Side-chain changes in a minibinder against a nucleotidyl transferase domain protein

The target is a polymerase nucleotidyl transferase domain-containing protein from Bacillota: MPGQNHQISELESIMHRNNLFKKFKLSKLGVFGSTARGEVSNDIDILIEDNVDYRSLSVFRDELQKLTNIHIDIVIEKYANPIVLHRAKKEIIYVTEH

The starting design is an 81-residue minibinder: NKIKKKLRADLIAAATGGGGPGSAKVDEKALRKIKKDYSLSQAEEVLNEMLKEFKDDEEDLRKRIIKFTAKTMKKVRKIFQ

Computed backbone of the complex, before any changes:
Amino acid sequence: MPGQNHQISELESIMHRNNLFKKFKLSKLGVFGSTARGEVSNDIDILIEDNVDYRSLSVFRDELQKLTNIHIDIVIEKYANPIVLHRAKKEIIYVTEH
Amino acid sequence: NKIKKKLRADLIAAATGGGGPGSAKVDEKALRKIKKDYSLSQAEEVLNEMLKEFKDDEEDLRKRIIKFTAKTMKKVRKIFQ
Repeated sequence: MPGQNHQISELESIMHRNNLFKKFKLSKLGVFGSTARGEVSNDIDILIEDNVDYRSLSVFRDELQKLTNIHIDIVIEKYANPIVLHRAKKEIIYVTEH
Repeated sequence: NKIKKKLRADLIAAATGGGGPGSAKVDEKALRKIKKDYSLSQAEEVLNEMLKEFKDDEEDLRKRIIKFTAKTMKKVRKIFQ
């Protein structure tokens, strides 16, 4: 359990302060990879399980990158490489609208 | 043991690298590089061992993994022949 995961806490704060869940019709973000493991990382890997079109997600990624100053890598669950999805699900931490 | 661990890492990288993590495409260029250092039987053994790791996934994901690994095995056999 990441007892002090500053990147995820900051991501959650940014999502809420900027109303990004509502703006992009997202219910949750699945954080995986080094960020989810509590490691210092140059990027944040996010799994999107909501059914949102790729153009909207591209805008979302760009906006989140601007707000966080961190590279954001979006993976859409239904198109994801299944090996990546398997590994992600073992460590995933959800940031939810609520 | 160290050889198997490195081959596994290389195979995972090839299997997940053909268009990024959001893509179910195999990086065939990476497979050709793996061919230089490993035999077909080594690659097959490692891919089959990887399948055993997925036994506890939910049914839909498990089916996707089996299909994808079979496609990957097919490409490995074609490239290594």

The site spans roughly V75 to K90 of the target. A short loop, A80 and N81, leads into a helix that presents the nonpolar run P82, I83, V84 and L85, followed by H86 and R87. The binder meets it with its first and fourth helices and with loop residues.

All structures and binding effects described here are computed, and none has been measured. Each trial makes one mutation in the binder and is compared with the reference, the best design up to that point.

1. What does L to K at position 61 do? This leucine, on the binder's fourth helix, rests against the target's P82, L85 and H86. The result is a large predicted loss. The variant cannot be placed reliably on the target, perhaps because burying a charged amine in a mostly nonpolar spot is costly.

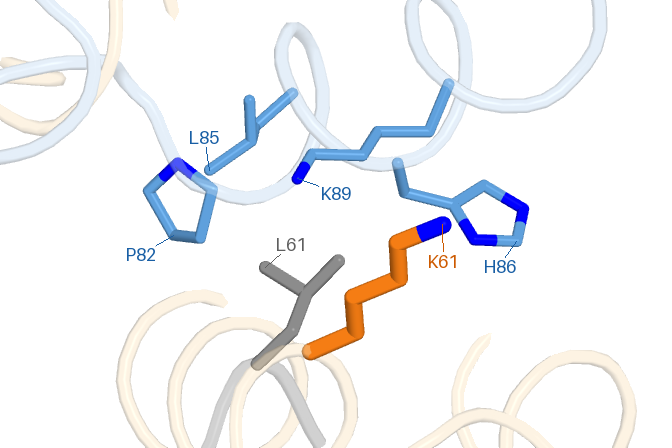
L to K at position 61, overlaid on the reference pose, with the old side chain gray, the new one orange, and target residues P82, L85, H86 and K89 blue. The close-ups each come from a single predicted structure, whose polar contacts are dashed; the discussion ignores those that don't recur across predictions.

2. How about L to Y at position 61, facing the same three target residues? Tyrosine scores far below the reference. Its binding geometry is also uncertain, and the rigid ring may be too bulky for the space leucine fills.

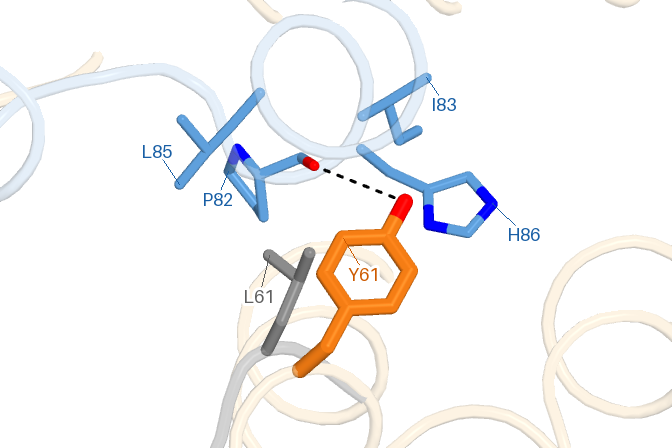
L to Y at position 61, with target residues P82, I83, L85 and H86.

3. What follows from I to D at position 12? The isoleucine, on the first helix, only grazes the target's R87. The mutation is predicted to strengthen binding and joins the reference. Aspartate forms a salt bridge with R87, the likely source of the gain. Elsewhere, the binder's F54 picks up target I83, and the binder's R8 comes near R87, a like charge.

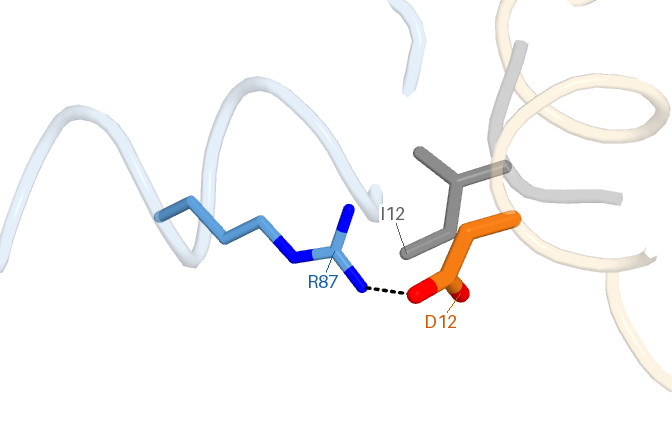
I to D at position 12, with target residue R87.

4. Does D to N at position 57 matter? This loop aspartate lies against the target's H86 and hydrogen bonds to it. Asparagine is predicted to weaken binding greatly, and no dependable pose emerges. The two side chains are nearly the same shape, which suggests that the histidine favors the carboxylate's charge or its pair of acceptor oxygens.

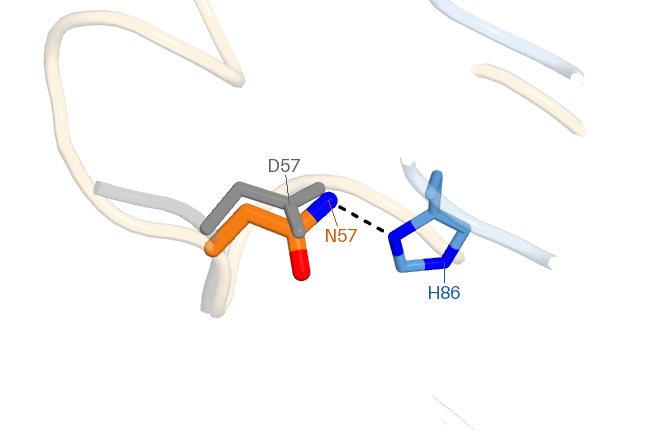
D to N at position 57, with target residue H86.

5. What happens with L to V at position 61, where leucine touches the target's P82, L85 and H86? Valine scores below the reference. It makes no lasting contact, and the binder's P21 shifts away from target V75, N81 and V84. Valine is probably too short, so the three substitutions together point to a need for leucine's size as well as its nonpolar character.

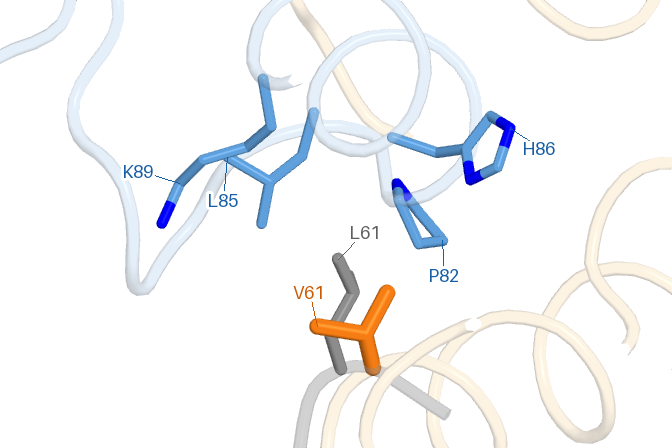
L to V at position 61, with target residues P82, L85, H86 and K89.

6. How does A to M at position 15 fare? This first-helix alanine hydrogen bonds through its backbone to the target's N81. Methionine brings a predicted gain and is carried forward. The backbone bond remains, while the longer, flexible side chain reaches target I83, probably covering more nonpolar surface.

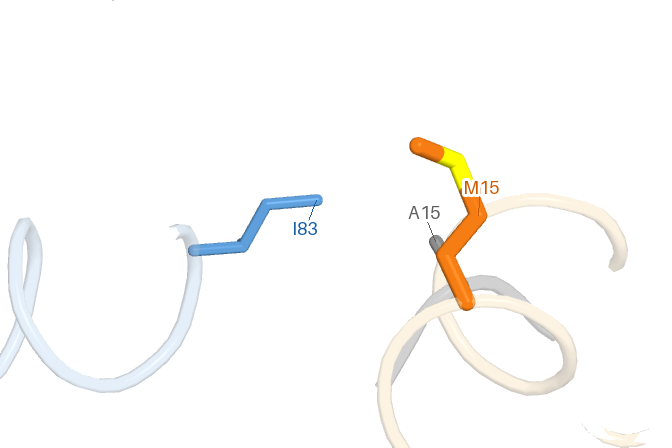
A to M at position 15, with target residue I83.

7. What comes of F to R at position 68? The fourth-helix phenylalanine covers the target's P82 and I83. The predicted loss is large. Arginine touches N81 and P82 but leaves I83, and the binder's P21 loses its hold on target N81 and V84. A charged group seems poorly suited to this hydrophobic patch.

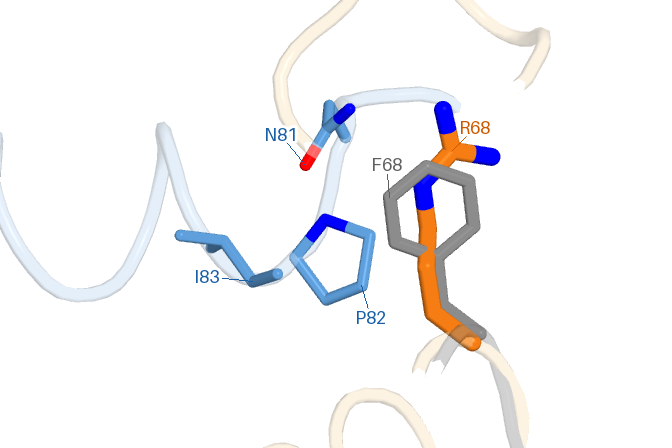
F to R at position 68, with target residues N81, P82 and I83.

8. And F to I at position 68, replacing the same ring over target P82 and I83? The variant scores about level with the reference, which keeps phenylalanine. Isoleucine touches only P82, which the binder's R64 now also contacts. Nonpolar character appears to matter more here than aromaticity.

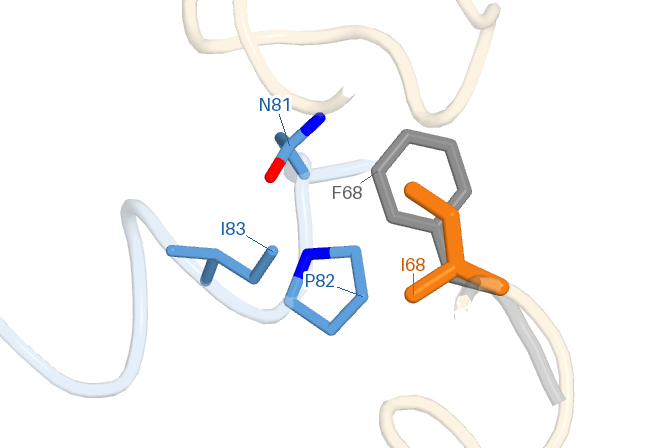
F to I at position 68, with target residues N81, P82 and I83.

9. What does G to H at position 20 change? This loop glycine just brushes the target's N81. Predicted binding is essentially unchanged, and glycine stays. Histidine finds no consistent partner on the target, which may explain why it makes so little difference.

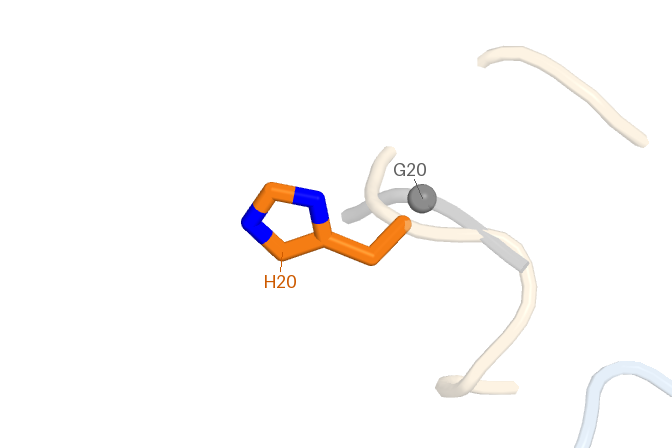
G to H at position 20, with no target residue near enough to draw.

10. What is the effect of I to H at position 65? In the reference, this fourth-helix isoleucine leans on the target's P82. Histidine is predicted to weaken binding sharply. The modelled complex is too uncertain to read contacts from, but a polar ring is plausibly a poor substitute for an aliphatic side chain here.

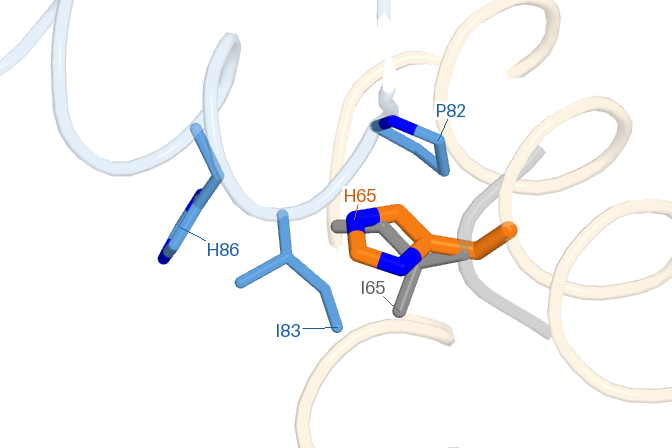
I to H at position 65, with target residues P82, I83 and H86.

11. Does T to F at position 69 matter? The threonine, also on the fourth helix, has no stable contact with the target. Phenylalanine scores above the reference, and this variant takes its place. The ring settles against target I83, apparently bridging a gap that threonine cannot span.

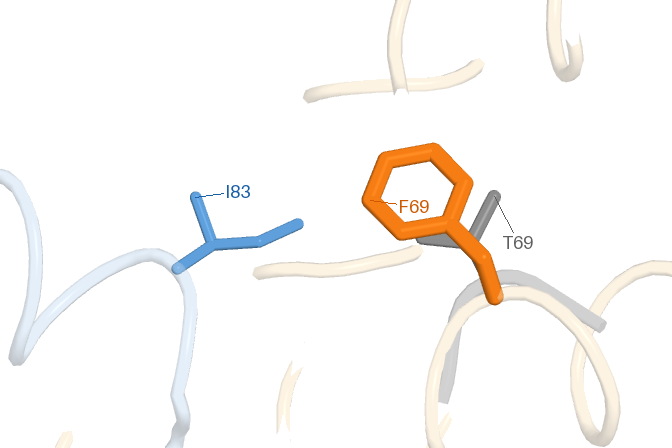
T to F at position 69, with target residue I83.

12. How does R to K at position 64 compare? From the fourth helix, arginine hydrogen bonds to the backbone of the target's E77, K78 and A80, and lies against K78. The swap gives a predicted loss. Lysine keeps the charge but only skims target E77, K78 and P82, likely because one amine cannot reach several carbonyls the way arginine's broad guanidinium group does.

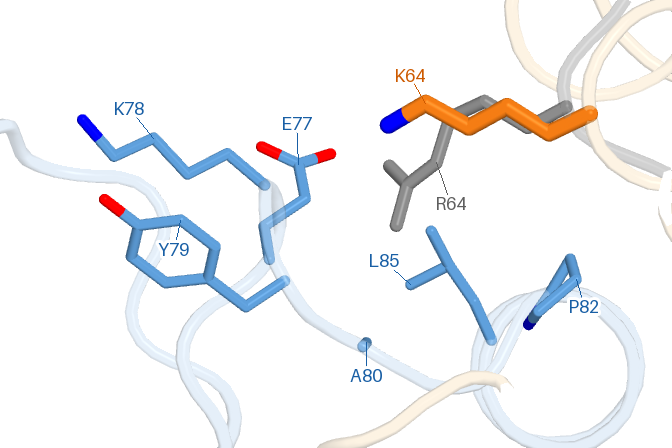
R to K at position 64, with target residues E77, K78, Y79, A80, P82 and L85.

13. What about T to Q at position 16? This first-helix threonine touches the target's I83 and V84. The prediction hardly moves, so threonine is retained. Glutamine keeps I83 and gives up V84, suggesting that this position has some latitude.

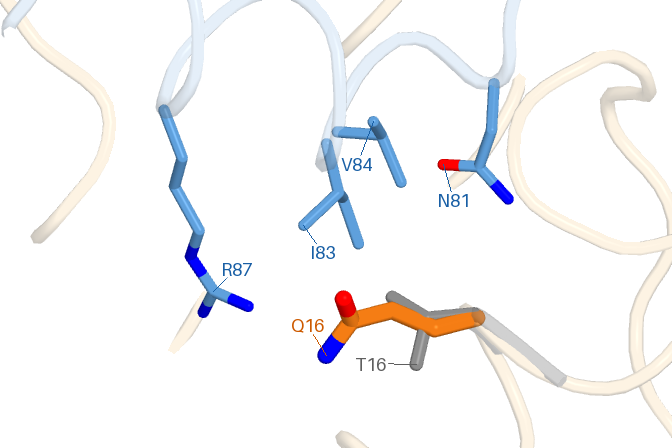
T to Q at position 16, with target residues N81, I83, V84 and R87.

14. Where does M to R at position 15 lead? Methionine contacts the target's I83 and makes a backbone hydrogen bond to its N81. Arginine scores far below the reference. The backbone bond survives, but the I83 contact disappears, and the binder's T16 and P21 lose contacts too. Since alanine also lacks the I83 contact, the size of the drop may reflect a bulky charge unsettling its neighbors.

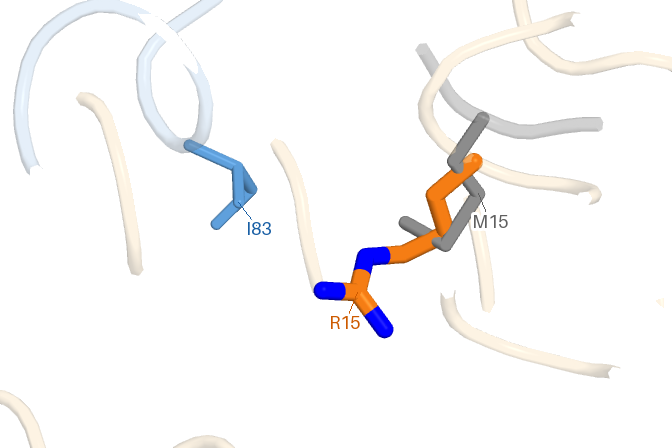
M to R at position 15, with target residue I83.

15. What does G to W at position 22 do? This loop glycine sits at the edge of contact with the target's V75, Y79, A80 and N81. The mutation is predicted to weaken binding. Tryptophan reaches target F32, V75 and V84 and forms a backbone-to-backbone hydrogen bond with N81, while the binder's P21 loses that same bond and its V75 contact. Displacing the proline may cost more than the new contacts return.

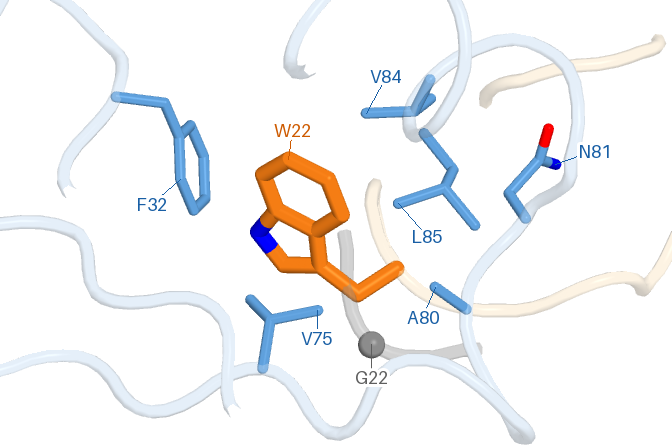
G to W at position 22, with target residues F32, V75, A80, N81, V84 and L85.

16. How does F to G at position 54 turn out? This loop phenylalanine lies against the target's I83 and H86. A large predicted loss follows, with no trustworthy placement of the binder. Glycine removes the whole side chain, which probably both uncovers the target surface and loosens the loop.

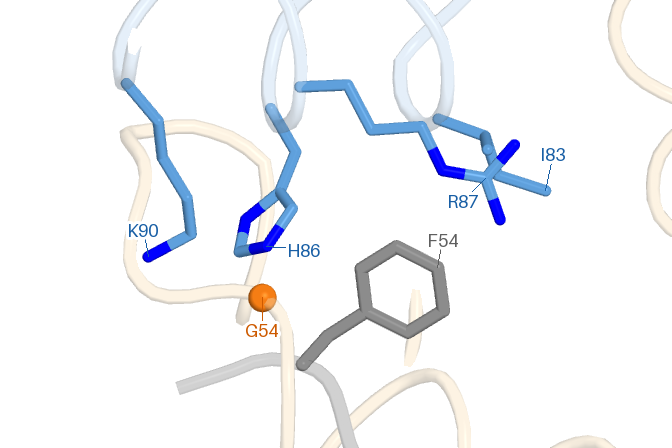
F to G at position 54, overlaid on the reference pose, with target residues I83, H86, R87 and K90.

17. What happens with I to V at position 65? The isoleucine now touches both P82 and H86 of the target. Valine scores below the reference. One carbon smaller, it keeps P82 but misses H86. Taken with the histidine result, this suggests that the position needs both reach and nonpolar character.

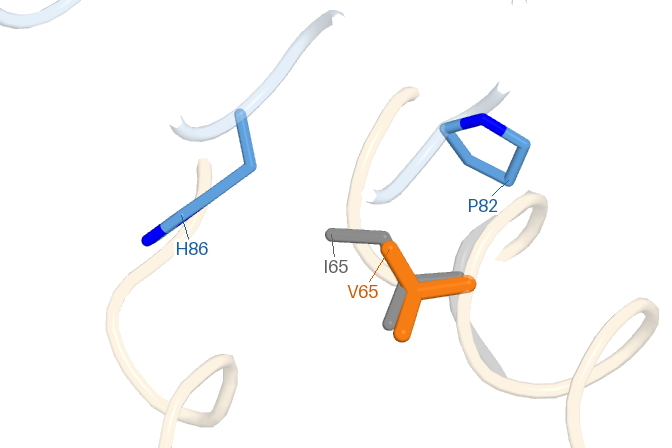
I to V at position 65, with target residues P82 and H86.

The best design of the series combines I to D at position 12, A to M at position 15 and T to F at position 69. It scores far above the start, and its interface is predicted with confidence.

Its sequence is: NKIKKKLRADLDAAMTGGGGPGSAKVDEKALRKIKKDYSLSQAEEVLNEMLKEFKDDEEDLRKRIIKFFAKTMKKVRKIFQ

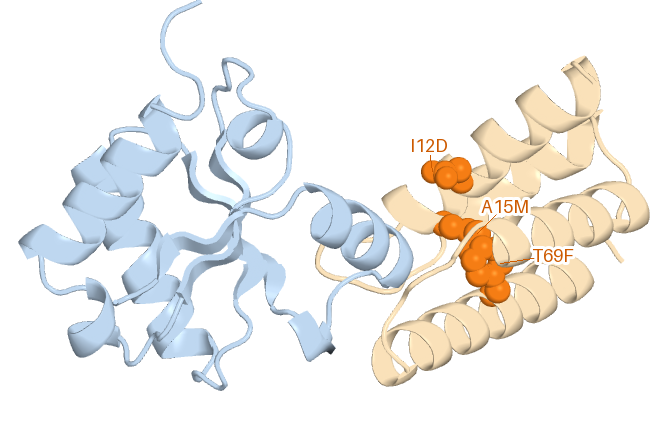
The whole final complex, with the target pale blue, the binder pale orange, and side chains that differ from the start as orange spheres.

The predictions favor a binder that covers the target's P82 to H86 with well-fitted nonpolar side chains. That means leucine at position 61, isoleucine at 65, and phenylalanine or isoleucine at 68. Around target I83, they favor methionine at 15 and phenylalanine at 54 and 69.

The favored polar residues have specific partners: aspartate at 12 for target R87, aspartate at 57 for target H86, and arginine at 64 for the target backbone at E77, K78 and A80. The binder's P21 seems best left against target V75 and V84, with its backbone bonded to N81, while positions 16 and 20 tolerate the mutations tried.

The predictions argue against positive charge at 15, 61 or 68, smaller side chains at 54, 61 or 65, and the rings tried at 22, 61 and 65. They also discourage two swaps that look conservative, asparagine at 57 and lysine at 64.